The target is a YdhG-like domain-containing protein from Cytophagales, possibly just one domain of it. Its site combines strands bearing aromatic side chains with loops rich in arginine and lysine.

Target sequence: MSPLEAYFDEKPEPLKGTLVALKQIIMSSDSQIEIAFKYRTAFFCIANKNVCYLSINTKGQLYIGFILGYKLQHPSLAVEGRKQIKVYYVDPNEDINLEELQEILHEVVALY

The binder is a nanobody, numbered sequentially along its chain, and it starts as: QVQLQESGGGLVQAGESLRLSCAASGGTDSLNAMGWFRQAPGKEREFVASISWYDGRTYAMDFVKGRFTISRDNSKNTLYLQMNSLKPEDTAVYYCAATEIPGLDRDTVGDAYWGQGTQVTVSS

Computed backbone of the complex, before any changes:
């Protein structure tokens, strides 16, 4: 089992199902996106440039971190004192707001 | 605003040791990694070593392997670089850096926060 496969497989539900769904949504947003395992988490890349990553903070909150966040204006992205990244929080106990996330991803992939 | 303050540089003889410190303050909740870079006169800044807050893993370049040890004190937001068996080629300004991305290396350093640097001079 690859480290990337293990990353998803080892997570308890409902977190596991949410992470798998996020992976699928991100991968479907642009055919050039490739997934990689870096720094013990999933990174999504276009032409070897990091686009975003999945992470769980020390408070247990799941988020997507967008590397070029400072170039994004979508109102659902949180800054929280950051200089570069903006984050999209996802609650594993709720349905993913697909339309909202797709709006964000559309803006994101246009930067690459 | 994140601020980084290095200390511990100085003039030493080849074979001696130094310990660098970097204190982070001001909005550090957003940081995910910290590390050390160095810049010798007339050269580009180069990555030395880093540690991720998220998983505690360290990453270091081969040229310092076995000689330099990176560590941290999370309760004080302080990063250390223990430099042993120093060589004249280690002479450089050493910079502390911090990033909002889960890892710090030459590929992720773009908009990192930087300290002012501390001079390390190793004479033969």
């Amino acid at each position: 089992m690859s480290p990337l496969e293990a990353y998803f497989d080892e997570k308890p539900e409902p977190l596991k199902g949410t992470l798998v769904a996020l992976k699928q949504i991100i991968m479907s947003s642009d055919s050039q996106i490739e997934i990689a395992f870096k720094y013990r988490t999933a990174f999504f890349c276009i032409a070897n440039k990091n686009v975003c990553y999945l992470s769980i903070n020390t408070k247990g909150q799941l988020y997507i971190g967008f590397i070029l966040g400072y170039k994004l204006q979508h109102p659902s992205l949180a800054v929280e004192g950051r200089k570069q990244i903006k984050v999209y929080y996802v609650d594993p106990n709720e349905d993913i707001n697909l339309e909202e996330l797709q709006e964000i991803l559309h803006e994101v992939v246009a930067l690459y | 605003q994140v601020q980084l303050q290095e200390s511990g540089g100085g003039l030493v003889q080849a074979g001696e040791s130094l310990r660098l410190s970097c204190a982070a303050s001001g909005g550090t909740d957003s940081l995910n990694a910290m590390g050390w870079f160095r810049q010798a006169p007339g050269k580009e800044r180069e990555f030395v070593a880093s540690i991720s807050w998220y998983d505690g893993r360290t990453y270091a370049m081969d040229f310092v392997k076995g000689r330099f040890t990176i560590s941290r004190d999370n309760s004080k937001n302080t990063l250390y670089l223990q430099m042993n068996s120093l060589k004249p080629e280690d002479t450089a300004v050493y910079y502390c850096a911090a990033t909002e991305i889960p890892g710090l290396d030459r590929d992720t350093v773009g908009d990192a926060y930087w300290g002012q640097g501390t001079q390390v001079t190793v004479s033969s």

Every structure and binding effect here is a computed estimate, and nothing has been measured. Each round edits the parent sequence, the best design so far, and is compared with it.

Could Ser30 to Phe, Glu100 to Gly and Val109 to Leu cost the binder some of its grip on the target? No, the predicted grip tightens, and all three edits carry forward. In CDR1, Phe30 rests against the target's Gly81 and Arg82, which serine only brushed. In CDR3, Gly100 gives up glutamate's hydrogen bonds to the target backbone from Lys83 to Ile85, while position 109 has no lasting contact either way. The binder's Tyr113 also loses a hydrogen bond to Lys83, but its Gly110 and Asp111 form new ones to that loop. Removing the glutamate may let CDR3 settle differently, though no edit can be credited alone.

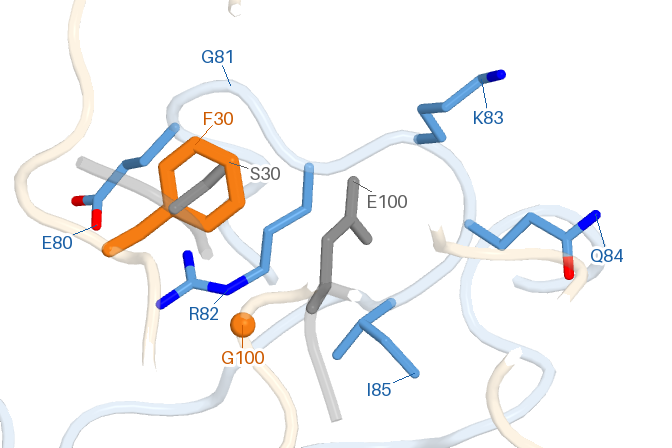
Glu100 to Gly and Ser30 to Phe beside target residues Glu80 to Ile85, with old side chains gray, new ones orange and the target blue. The close-ups each come from a single predicted structure, whose polar contacts are dashed; only those that persist from model to model count as bonds in the text.

Do Tyr54 to Phe, Asp105 to Leu and Ala112 to Val weaken the modelled interaction? Yes, greatly, and the variant cannot be placed reliably on the target. In the parent sequence, Tyr54 in CDR2 grazes the target's Ile56, Asp105 in CDR3 grazes its Tyr39, and the backbone of Ala112, also in CDR3, hydrogen-bonds to its Lys83. Each edit makes its position greasier, but their effects cannot be separated here.

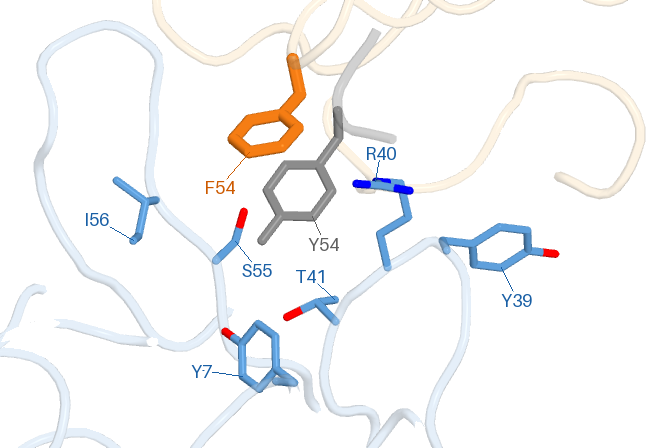
Tyr54 to Phe, near the target's Tyr39, Arg40 and Ile56.

What is the expected affinity change for the Leu31 to Ile variant? An increase, so the edit joins the parent sequence. Neither side chain keeps in touch with the target, and contacts do not explain the gain. Isoleucine branches closer to the backbone and might steady CDR1 next to Phe30.

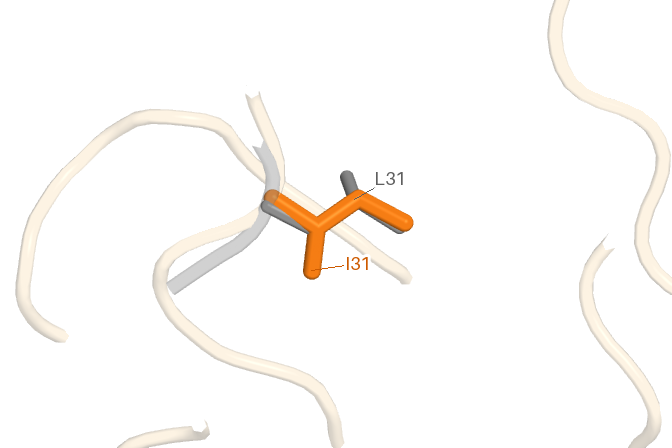
Leu31 to Ile, with no target residue near enough to draw.

What consequence do Asp55 to Glu and Tyr113 to His have for predicted binding? It becomes much weaker, and both edits are dropped. In CDR2, the longer Glu55 forms a salt bridge with the target's Arg40, which aspartate only skimmed. In CDR3, His113 keeps tyrosine's hydrogen bond to the target's Gly81 backbone and its contact with Lys83, but loses Arg82. The binder's Asp105 also stops leaning on the target's Tyr39. The lost packing may matter more than the added salt bridge.

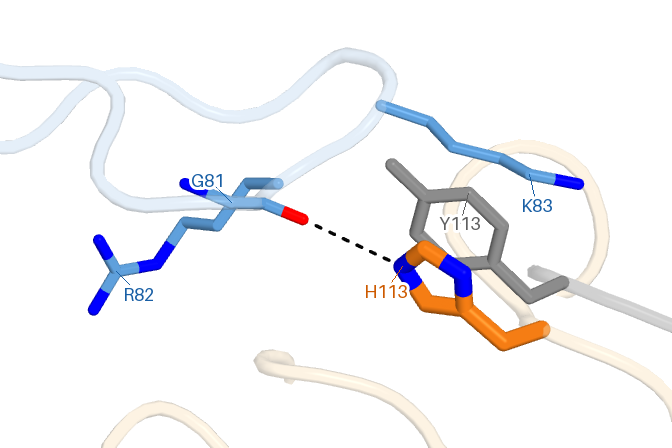
Tyr113 to His, beside the target's Gly81, Arg82 and Lys83.

Do Gly100 to Asn, Ile101 to Ser and Asp105 to Leu weaken or strengthen predicted binding? They weaken it severely, leaving no trustworthy model of the complex. In the parent sequence, the Gly100 backbone hydrogen-bonds to the target's Tyr53, Ile101 nestles among its Phe43, Tyr53, Ile67 and Ile85, and Asp105 hydrogen-bonds to its Tyr39. A small polar serine seems a poor match for that hydrophobic patch, although any of these CDR3 edits could contribute.

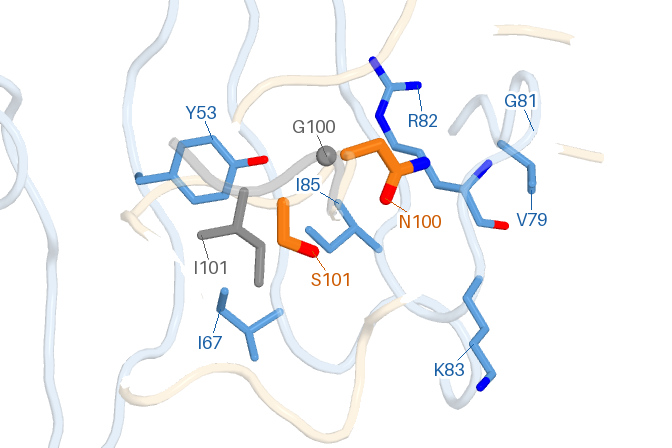
Ile101 to Ser and Gly100 to Asn, laid onto the earlier pose near the target's Tyr53, Ile67 and Ile85.

Could Tyr54 to Phe and Gly100 to Tyr cost the binder some of its modelled grip? Yes, it loosens a great deal. Phe54 only just reaches the target's Thr58, against which tyrosine rested. Tyr100 trades glycine's backbone hydrogen bond to the target's Tyr53 for contact with its Gly81 and Arg82. The binder's Phe30 loses those same residues, and its Ile101 loses the target's Phe43. The new ring appears to displace a neighbour, though it is not tested alone.

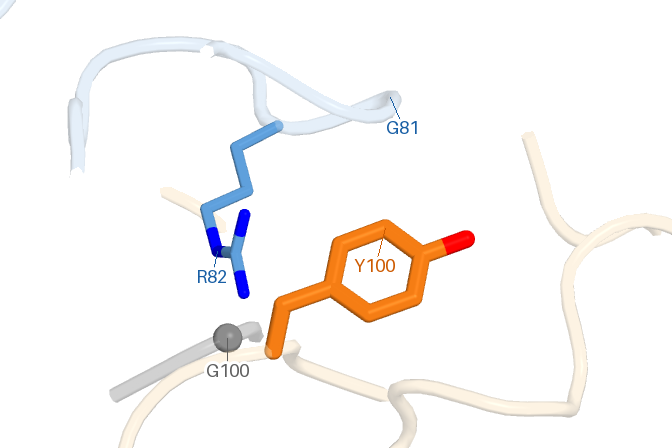
Gly100 to Tyr, beside the target's Gly81 and Arg82.

Do Gly100 to Arg, Ile101 to Leu and Leu104 to Ile weaken the computed interaction? Yes, drastically, and no dependable binding arrangement emerges. Arginine puts bulk and positive charge where glycine hydrogen-bonded to the target's Tyr53, near a loop that is already basic. Leu101 changes the shape offered to the hydrophobic patch, while Ile104 replaces a leucine that only brushed the target's Tyr39. Crowding at position 100 is a plausible but unproven cause.

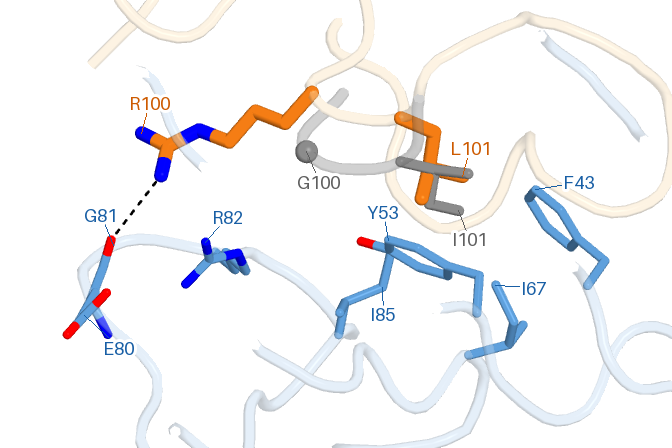
Ile101 to Leu and Gly100 to Arg, among the target's Phe43, Tyr53, Arg82 and Ile85.

What is the expected affinity change for the Gly110 to Asn variant? A decrease, so glycine stays. Both residues hydrogen-bond through their backbone to the target's Gln84, and the contacts therefore offer no explanation. This stretch of CDR3 may prefer glycine's backbone freedom.

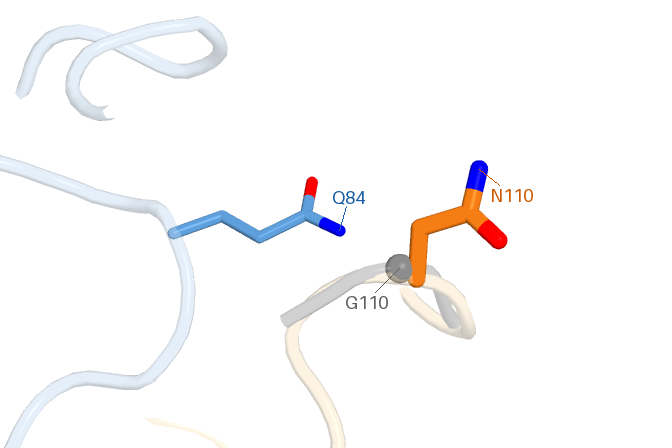
Gly110 to Asn, beside the target's Gln84.

What consequence does Gly103 to Ser have for modelled binding? It becomes far weaker. Serine presses on the target's Tyr39, which glycine hardly reached, and the binder's Asp29 gains a salt bridge to the target's Lys59. However, the binder's Tyr54, Tyr59 and Ile101 lose their packing with the target's Thr58, Tyr39 and Phe43, respectively. Even a small side chain here seems to unsettle both CDR3 and CDR2.

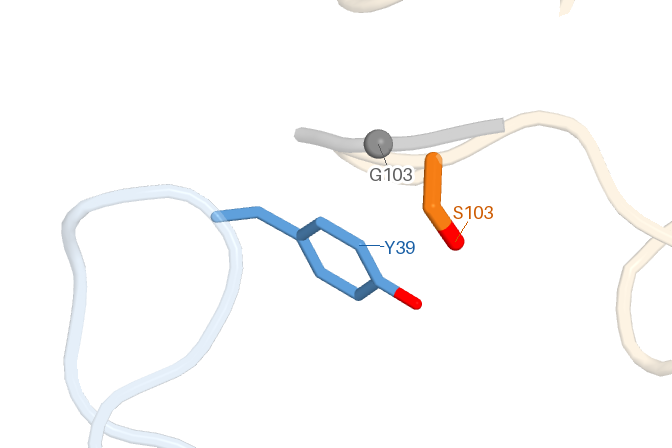
Gly103 to Ser, beside the target's Tyr39.

Does Thr108 to Asp weaken or strengthen predicted binding? It strengthens it, and the edit is kept. Neither residue at this CDR3 position holds a steady contact with the target at this stage. Added negative charge may suit the basic site, but no direct interaction accounts for the gain.

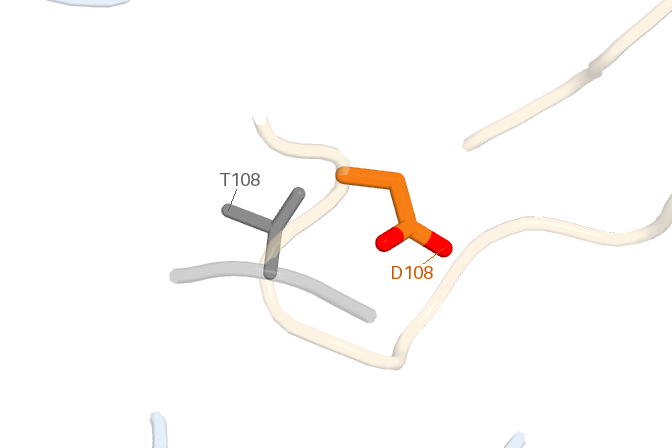
Thr108 to Asp, with no target residue within drawing distance.

Could Ala112 to Val cost the binder some of its predicted grip? Yes, a large part of it. Alanine's backbone hydrogen bond to the target's Lys83 fades to a glancing contact, and the binder shifts position. Its Asp111 and Tyr113 lose hydrogen bonds to the target backbone at Ile85 and Gly81, and its Arg57 pulls away from the target's Arg40. The branched valine probably fits poorly where CDR3 runs along the target loop.

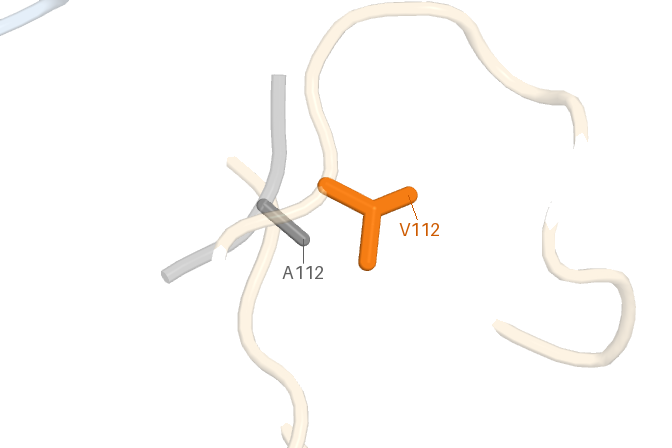
Ala112 to Val, with no target residue close enough to show.

Do Asp29 to Ser and Phe30 to Tyr weaken the modelled interaction? Yes, sharply, and the binder's placement becomes uncertain. Asp29 has no persistent target contact in the parent sequence, whereas Phe30 lies against the target's Gly81 and Arg82. Either the lost charge or the hydroxyl added to the ring could be responsible.

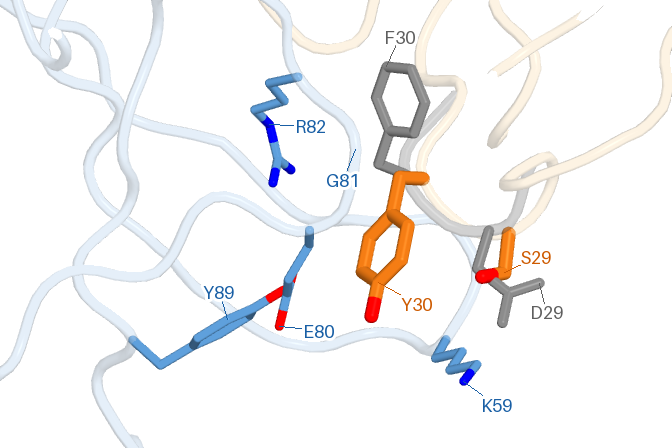
Phe30 to Tyr and Asp29 to Ser, laid onto the earlier pose near the target's Lys59, Gly81 and Arg82.

What is the expected affinity change for the Ile101 to Thr variant? A decrease, and isoleucine is retained. Threonine keeps the contact with the target's Ile85 but loses Phe43. It branches like isoleucine, yet is shorter and more polar, so it probably fills the hydrophobic patch less well.

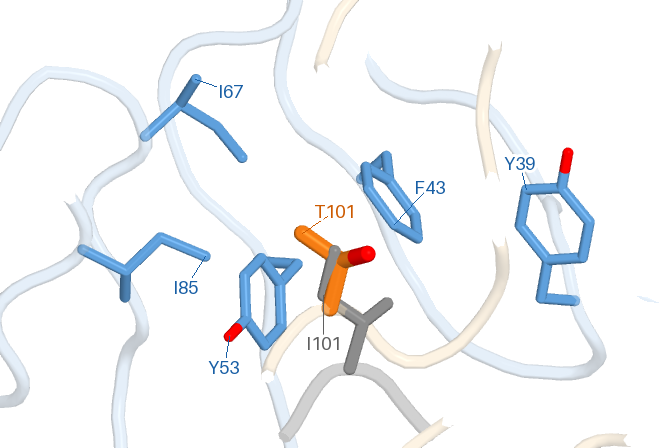
Ile101 to Thr, among the target's Phe43, Tyr53, Ile67 and Ile85.

What consequence do Phe30 to Trp, Arg57 to Ala and Ala112 to Val have for computed binding? It becomes much weaker. Trp30 extends the ring's contact from the target's Gly81 and Arg82 to Glu80. In CDR2, Ala57 removes a positive charge close to the target's Arg40, but also most of the packing there. Val112 keeps the backbone hydrogen bond to the target's Lys83 this time. Still, valine alone gave a large predicted loss, so the other edits remain hard to judge.

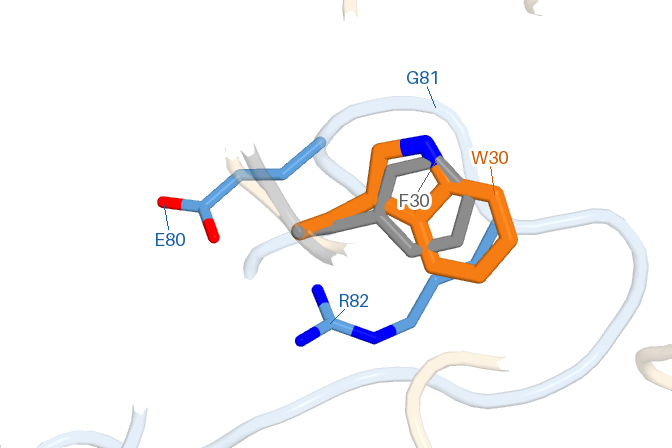
Phe30 to Trp, beside the target's Glu80, Gly81 and Arg82.

Do Trp53 to Thr and Asp107 to Ser weaken or strengthen predicted binding? They strengthen it, and both enter the parent sequence. The binder's position 53, in CDR2, makes no regular target contact before or after, while Ser107 in CDR3 newly grazes the target's Asn50. The binder's Tyr54 gains a hydrogen bond to the backbone of the target's Tyr39. Losing the bulky tryptophan may free its neighbour to settle there, though the edits are not tested separately.

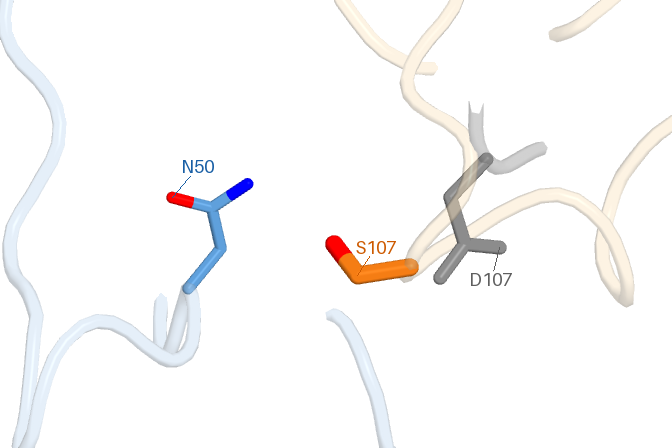
Asp107 to Ser near the target's Asn50, with the old binder laid onto the new pose.

Could Ile101 to Pro cost the binder some of its modelled grip? Yes, the loss is large, and no convincing bound structure is found. Isoleucine sits against the target's Phe43, Ile67 and Ile85. Proline offers less reach and, directly before the binder's Pro102, probably distorts CDR3.

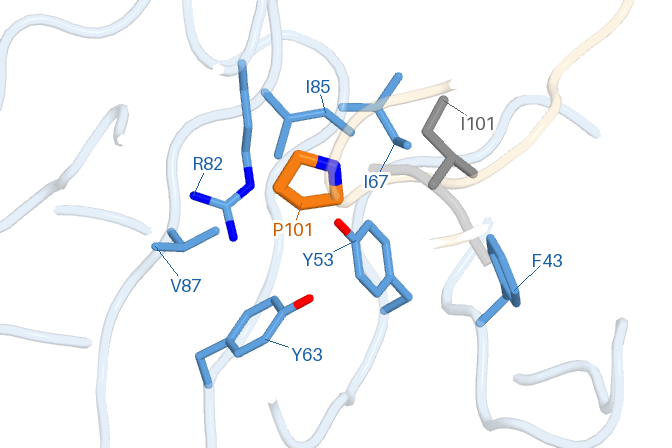
Ile101 to Pro, laid onto the earlier pose among the target's Phe43, Ile67 and Ile85.

The best design combines the edits of rounds 1, 3, 10 and 15. It is predicted to bind far better than the start, with a confidently modelled interface.

Its sequence is: QVQLQESGGGLVQAGESLRLSCAASGGTDFINAMGWFRQAPGKEREFVASISTYDGRTYAMDFVKGRFTISRDNSKNTLYLQMNSLKPEDTAVYYCAATGIPGLDRSDLGDAYWGQGTQVTVSS

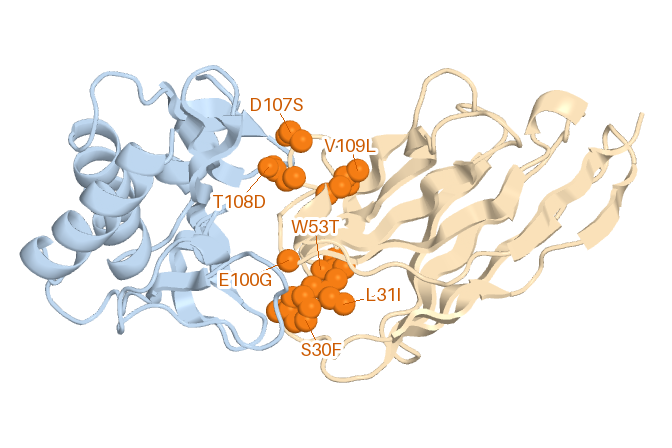
The whole final complex, with the target pale blue, the binder pale orange and side chains that differ from the start as orange spheres.

What, then, does this target want from a binder? The predictions favor a hydrophobic centre, with the binder's Ile101 against the target's Phe43, Ile67 and Ile85, and Pro102 against its Thr41, Phe43 and Tyr53. They favor glycine at binder positions 100, 103 and 110 and alanine at 112, apparently so that CDR3 can lie close. The target loop from Gly81 to Ile85 takes hydrogen bonds from the binder's Asp111, Ala112 and Tyr113, and aromatic packing from Phe30 and Tyr113.

Around this centre, the favored design supplies polar partners: Tyr54 for the target's Tyr39 backbone, Asp55 for its Arg40, Asp108 for its Asn50 and Asn32 for its Tyr63. The predictions argue against shortening Ile101, adding bulk at the small CDR3 positions, or accepting a new salt bridge at the expense of existing packing.